# Designing a minibinder for prefoldin

The target is prefoldin from Ostreococcus tauri.

Target sequence: MREATLLAFYRDTLVPSRDERRRAHESALEDVEQWCEFAKQLETLMQRDDPEGAFEALVDLGGEVKARARVPSAETVFVDVGLGFMAEMTLAEATRRAADAKATCETEARACLEALEKAERACAEFESGLRQLMGSG

Starting binder: GPPWLLKVELDKESKKEILKKGLKKLGLEDEEDFEDEDEEFVKGWKDFIKLFQEHGFNIKFFEDEDDYVLAKLV

Predicted structure:
Amino acid sequence: MREATLLAFYRDTLVPSRDERRRAHESALEDVEQWCEFAKQLETLMQRDDPEGAFEALVDLGGEVKARARVPSAETVFVDVGLGFMAEMTLAEATRRAADAKATCETEARACLEALEKAERACAEFESGLRQLMGSG
Amino acid sequence: GPPWLLKVELDKESKKEILKKGLKKLGLEDEEDFEDEDEEFVKGWKDFIKLFQEHGFNIKFFEDEDDYVLAKLV
């Protein structure tokens, strides 16, 4: 009776909480990678002979769909500034934004990892307690 | 969403390629050629882009201009 209640708590509360934190950590790592890649792409653009000039590039439309397109000017780019907004900014402004966003996302990823590790420990300790309780019966 | 987008220019052939690939991915159209060379295709382009946005594609209109979109660099 009590063992069934404890098992249900583990299954219905502890495991889902751990899994949610695992997904949050994975999402935070993806954000870091996206901003890191943006910073690298900006460096490549700024190394061109005419950094603001026209060029052709492969664009990623999502859903594994890519297409070749012409970029008529890189004088400005559109950058995520939070809350679903994109801001038009220069390459220099974008470089600063990318560095700041990467650092923020890295801090968030570390916090997510810490929370996940705590949830994983809670699951492991509860599992150990359940095994002891059932094994003594 | 992507962290940054570029204003890109698309010609008619690029738009056809994007539509073909995107509709195939969504399971909405036959991949076979629909030989559309008329203004009906151009008028429908914006509607298809809105559809792609609803399905999480990384493409957005740029200020009501037919030949430009905001898209993610590979």

All the structures here are computed, as is every verdict on whether binding rises, falls or holds; nothing is measured.

## Along the target's strands

We begin with four replacements in the binder: E9→M, Y68→R, A71→M and K72→R. E9 has a salt bridge and a backbone hydrogen bond with target R70. Y68 grazes target P72, A71 rests on V59, and K72 pairs its backbone with D60. The result is a large predicted loss, with no reliable placement on the target. Methionine cannot form the salt bridge, which may contribute.

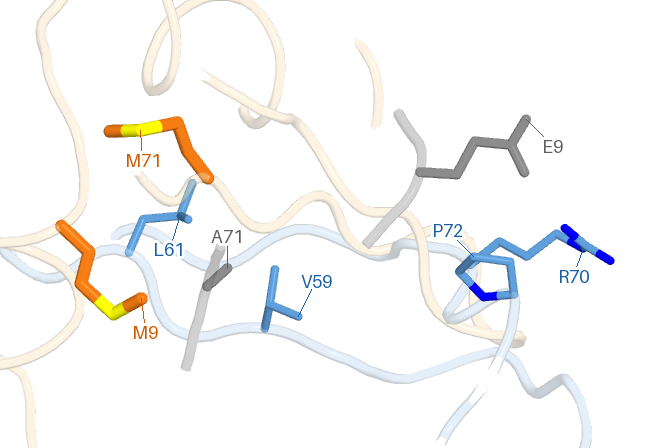
E9→M and A71→M near target V59, L61, R70 and P72, laid onto the earlier pose, with old side chains gray, new ones orange and target residues blue. Here and below, any dashes link polar atoms that lie close in one sampled model; only those that persist from model to model count as bonds in the text.

Back on the starting design, we try L10→P, I18→A and K60→S. The helix residue I18 lies against target L61 and A67, while L10 brushes A69 and K60 brushes M86. This mutant is predicted to bind worse. P10 reaches target A69, but S60 loses touch and A18 only skims L61 and V65. Alanine is probably too small to cover this hydrophobic patch.

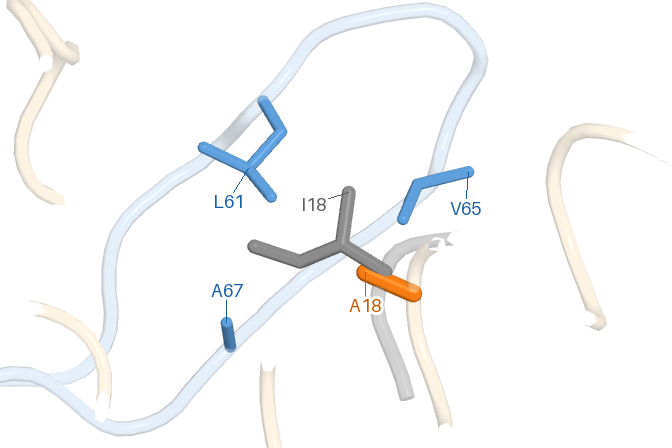
I18→A beside target L61, V65 and A67.

Next come L6→I, in the first strand, and L10→F, in the following loop. L6 rests on target V77, and L10 just reaches A69. We get a predicted gain, and this becomes the current lead. I6 meets target V71, A74 and V77, while F10 spreads over V59, R68 and A69. Both seem to bury more surface, so they share the credit.

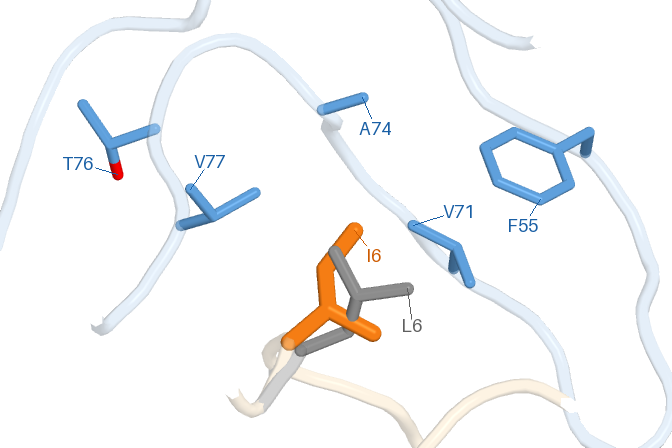
L6→I among target F55, V71, A74, T76 and V77.

Now take P3→Q, L5→M and S14→T. P3 sits against target Q34 and W35, and L5 against M86; their backbones pair with D80 and F78, respectively. S14 lightly touches target R68. The mutant is predicted to bind better and takes over as the current lead. Both backbone bonds survive, Q3 leans on target D80, and T14 stays peripheral. Binder P2 takes up Q34 and W35, and G1 hydrogen-bonds to Q34, so a better-seated tip may be the reason.

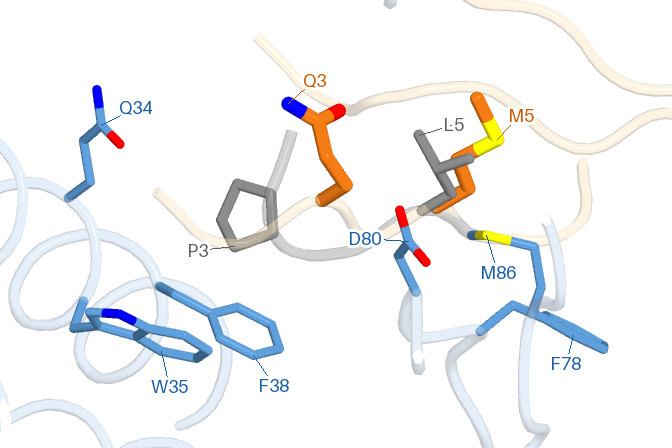
P3→Q and L5→M with target Q34, W35, F38, F78, D80 and M86.

## The hydrophobic face around target V59 and L61

Here we combine V8→T, F10→M, F57→L and K60→V. In the current lead, F10 covers target V59, A67, R68 and A69, while V8 touches A69, F57 touches G62 and K60 touches M86. The outcome is a predicted loss. T8, M10 and L57 make only glancing contacts, and V60 makes no lasting one. Flexible methionine may be a poor substitute for a broad, flat ring.

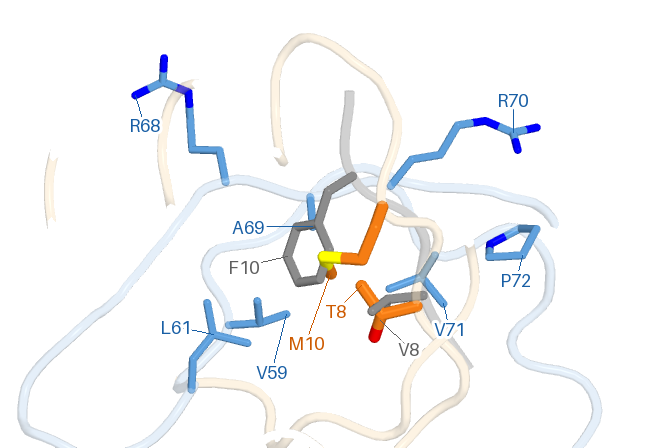
V8→T and F10→M near target V59, L61 and R68 through P72.

Consider F10→G, K60→E and L70→I. F10 covers the patch around target A69, K60 meets M86, and L70, in the second strand, lies against F78. This one is predicted to bind far worse, and the model cannot place it with confidence. Glycine removes the ring and loosens the backbone, a plausible cause, though it is not tested alone.

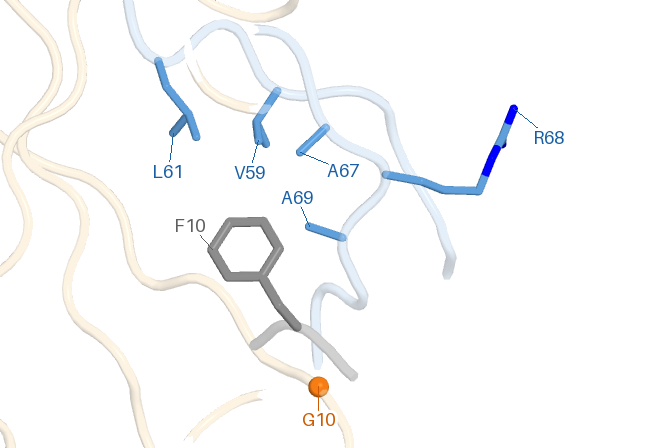
F10→G laid onto the earlier pose, by target V59, L61, A67, R68 and A69.

What about I18→V with F57→L? I18 spans target L61 and A67, and F57 lies over G62. The pair gives a predicted loss. V18 keeps L61 but gives up A67, and L57 merely grazes L61 and G62. Both are still hydrophobic, so size and shape probably matter here too.

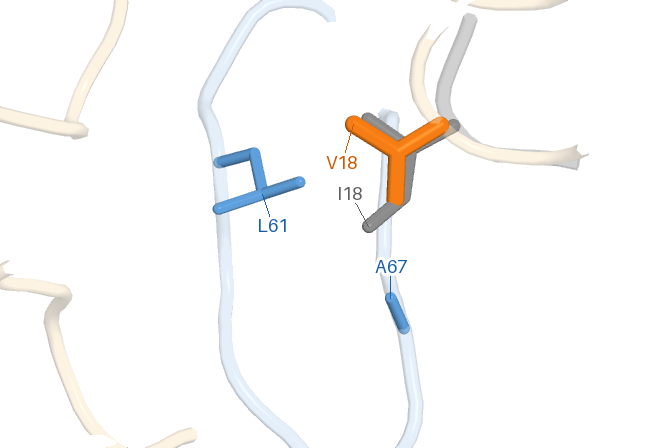
I18→V beside target L61 and A67.

## The binder's tip and the target helix

Our next mutant carries P2→T and F10→I. P2 nestles against Q34, W35 and F38 on the target helix, and F10 covers the V59 and A69 patch. The predicted loss is large. T2 only brushes target Q34 and D80, and I10 has no consistent partner. Two ring contacts go at once, and either could account for the drop.

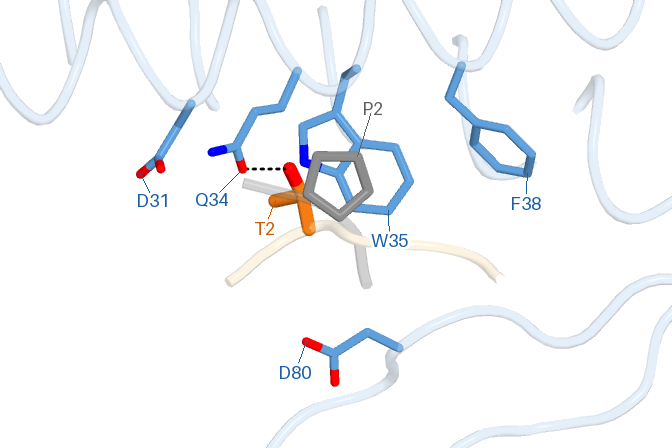
P2→T near target D31, Q34, W35, F38 and D80.

We turn to I6→F, F52→M, L70→K and V74→A. I6 touches target V71, A74 and V77, and L70 touches F78. V74 meets target L58, V59, D60 and K66, while F52 has no regular target contact. Together they bring a predicted gain and become the current lead.

F6 now reaches L45 on the target helix while holding V71 and V77, and binder W4 adds target Q34 and E37. K70 still lies against F78, presumably through its long carbon chain. Binder A74 keeps target V59 and the backbone bond to L58, and M52 stays off the interface. The ring bridging helix and strands is an attractive explanation, but no mutant isolates it.

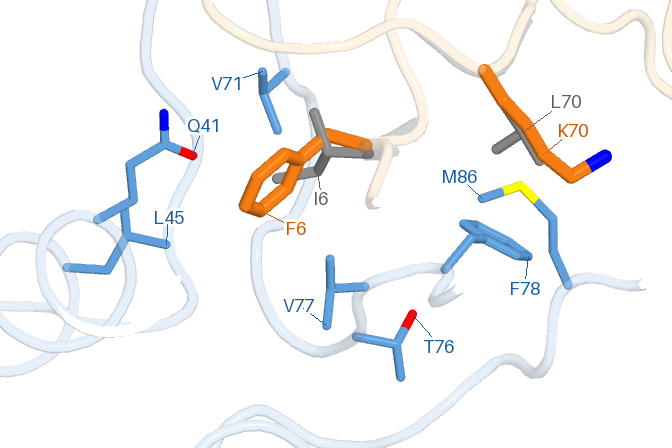
I6→F and L70→K with target Q41, L45, V71, T76, V77, F78 and M86.

Then we have Q3→K and F61→P. Q3 pairs its backbone with target D80, and binder F61 has no settled target contact. Predicted binding is about the same, so the current lead stays. K3 keeps that bond, forms a salt bridge with target D31 and touches Q34 and W35, but binder P2 loses those same partners. The exchange seems to cancel out.

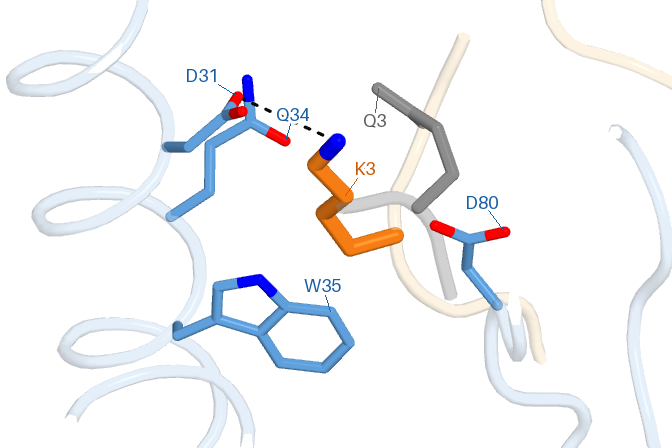
Q3→K among target D31, Q34, W35 and D80.

## The binder's loops and the target's G62–E64 turn

This mutant has P2→N, K7→V, F57→T and N58→I. P2 sits on target D31, Q34 and W35, and K7 skims R70, V71, P72 and F78. F57 covers target G62, and N58 pairs its backbone with L61. It is predicted to bind much worse. V7 settles against target F78, and T57 and I58 touch L61, but the backbone bond there disappears and N2 leaves the helix. The new contacts apparently cannot repay those losses.

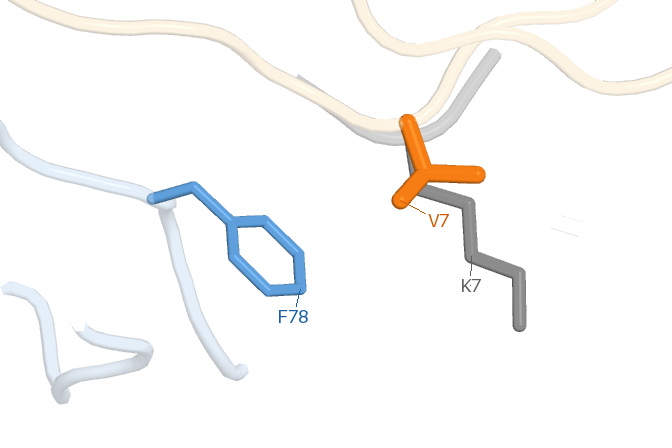
K7→V beside target F78.

Now for T14→S, K25→R and K70→E. T14 brushes target A67 and R68, K25 forms a salt bridge with E64, and K70 lies along F78. A large predicted loss follows. S14 and R25 hydrogen-bond to the target backbone at R68 and G63, respectively, and E70 still touches F78. However, the E64 bridge is gone, as is binder K60's contact with M86. Adding negative charge near an acidic target may also hurt, though the contacts alone hardly explain so large a drop.

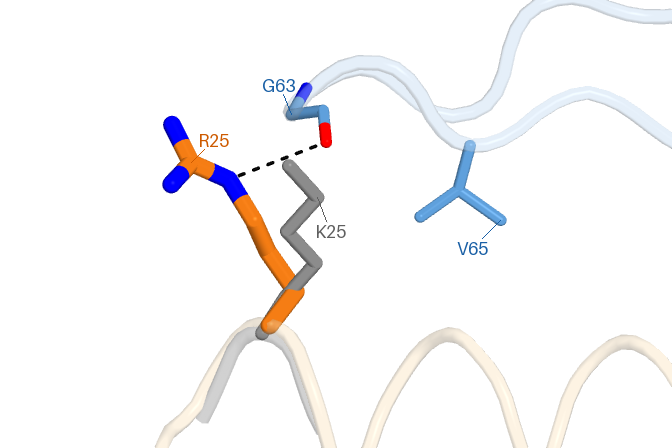
K25→R near target G63 and V65, with the old binder laid onto the new pose.

Next are K25→E, F57→M and Y68→A, whose old side chains meet target E64, G62 and P72, respectively. The mutant is predicted to bind worse. E25 touches target G63 without a salt bridge, M57 shifts to L61 and V65, and A68 loses contact. Glutamate may be repelled by E64, but two aromatic contacts vanish as well.

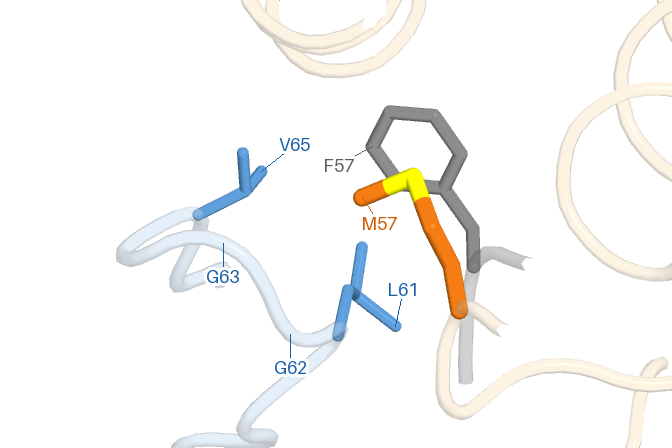
F57→M by target L61, G62, G63 and V65.

## The binder's first strand and its neighbors

Take G1→R, V8→H, E9→A and F10→P. G1 grazes target D31, V8 touches A69, E9 bonds with R70, and F10 covers V59 and A67 through A69. We see a large predicted loss, and no trustworthy pose emerges. Removing the charge and the ring while crowding position 8 probably disrupts this whole stretch.

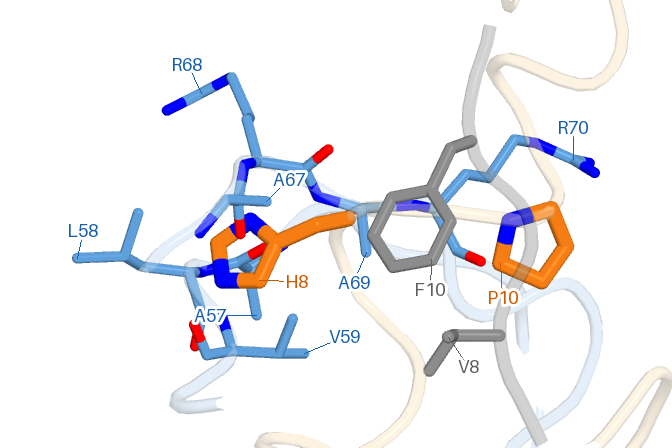
F10→P and V8→H laid onto the earlier pose, near target A57 through V59 and A67 through R70.

Here the replacements are Q3→N, F6→Y, E9→D and L73→I. Q3 pairs with target D80, F6 touches L45, V71 and V77, E9 bridges to R70, and L73 rests on F55. This combination is predicted to bind far worse. N3 and Y6 add hydrogen bonds to target Q34 and Q41, respectively, and I73 adds A57. Yet binder P2 leaves the helix, and D9 keeps only its backbone bond. Aspartate has the same charge as glutamate but seems too short for the R70 salt bridge.

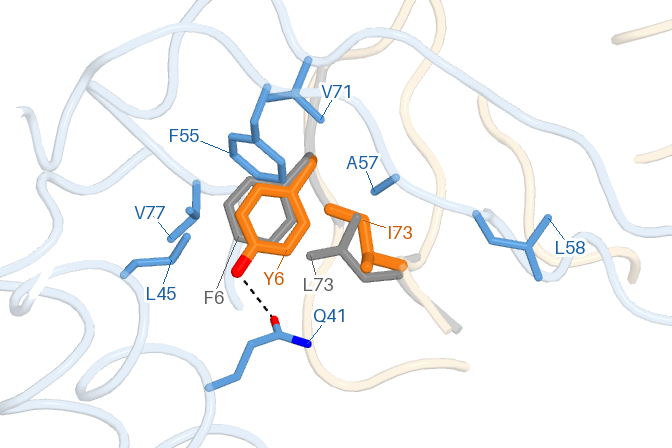
F6→Y and L73→I with target Q41, L45, F55, A57, L58, V71 and V77.

Now consider F10→Y and K70→Y, at the target's A69 patch and F78, respectively. The predicted loss is large. Y10 keeps target V59 and A69 but loses A67 and R68. Y70 touches F78, while binder F62 no longer does. The hydroxyl at position 10 may fit poorly, or the ring at 70 may displace F62; we cannot separate the two.

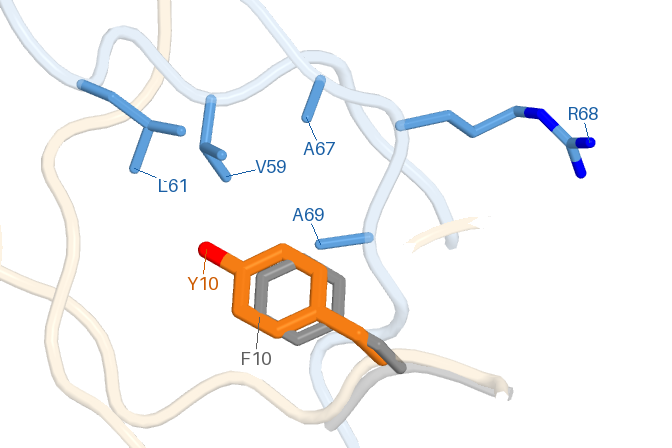
F10→Y among target V59, L61, A67, R68 and A69.

## What this target wants

The best design overall is the current lead, predicted to bind far better than the start. Its net replacements are P3→Q, L5→M, L6→F, L10→F, S14→T, F52→M, L70→K and V74→A.

Final binder: GPQWMFKVEFDKETKKEILKKGLKKLGLEDEEDFEDEDEEFVKGWKDFIKLMQEHGFNIKFFEDEDDYVKAKLA

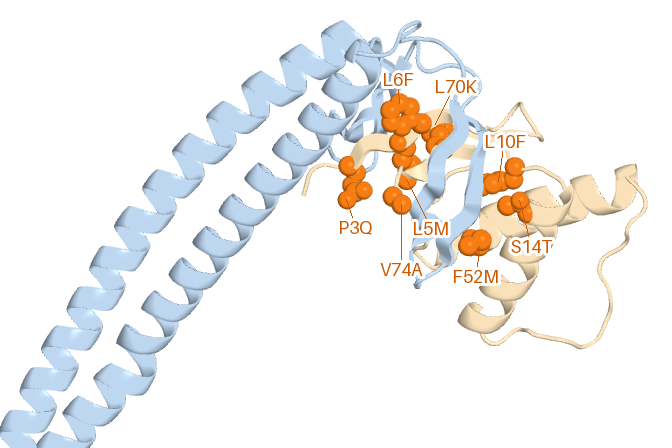
The whole final complex, target pale blue and binder pale orange, with side chains that differ from the start as orange spheres.

The predictions favor backbone pairing with the target's strands: binder positions 3, 5 and 9 with target D80, F78 and R70, and positions 58, 72 and 74 with L61, D60 and L58.

Around that frame, they favor rings. Binder P2 and W4 sit on the target helix, F6 joins target L45 to V71 and V77, F10 covers V59 and A67 through A69, and F57 lies over G62. Position 18 suits a hydrophobic side chain large enough to span target L61 and A67. For charge, the preference is binder E9 opposite target R70 and K25 opposite E64.

Because replacements always come in groups, the cautions are inferences. The predictions argue against shrinking I18, replacing P2, F10 or F57, and breaking either salt bridge, even with a residue of like charge. Extra hydrogen bonds do not appear to make up for losing those contacts.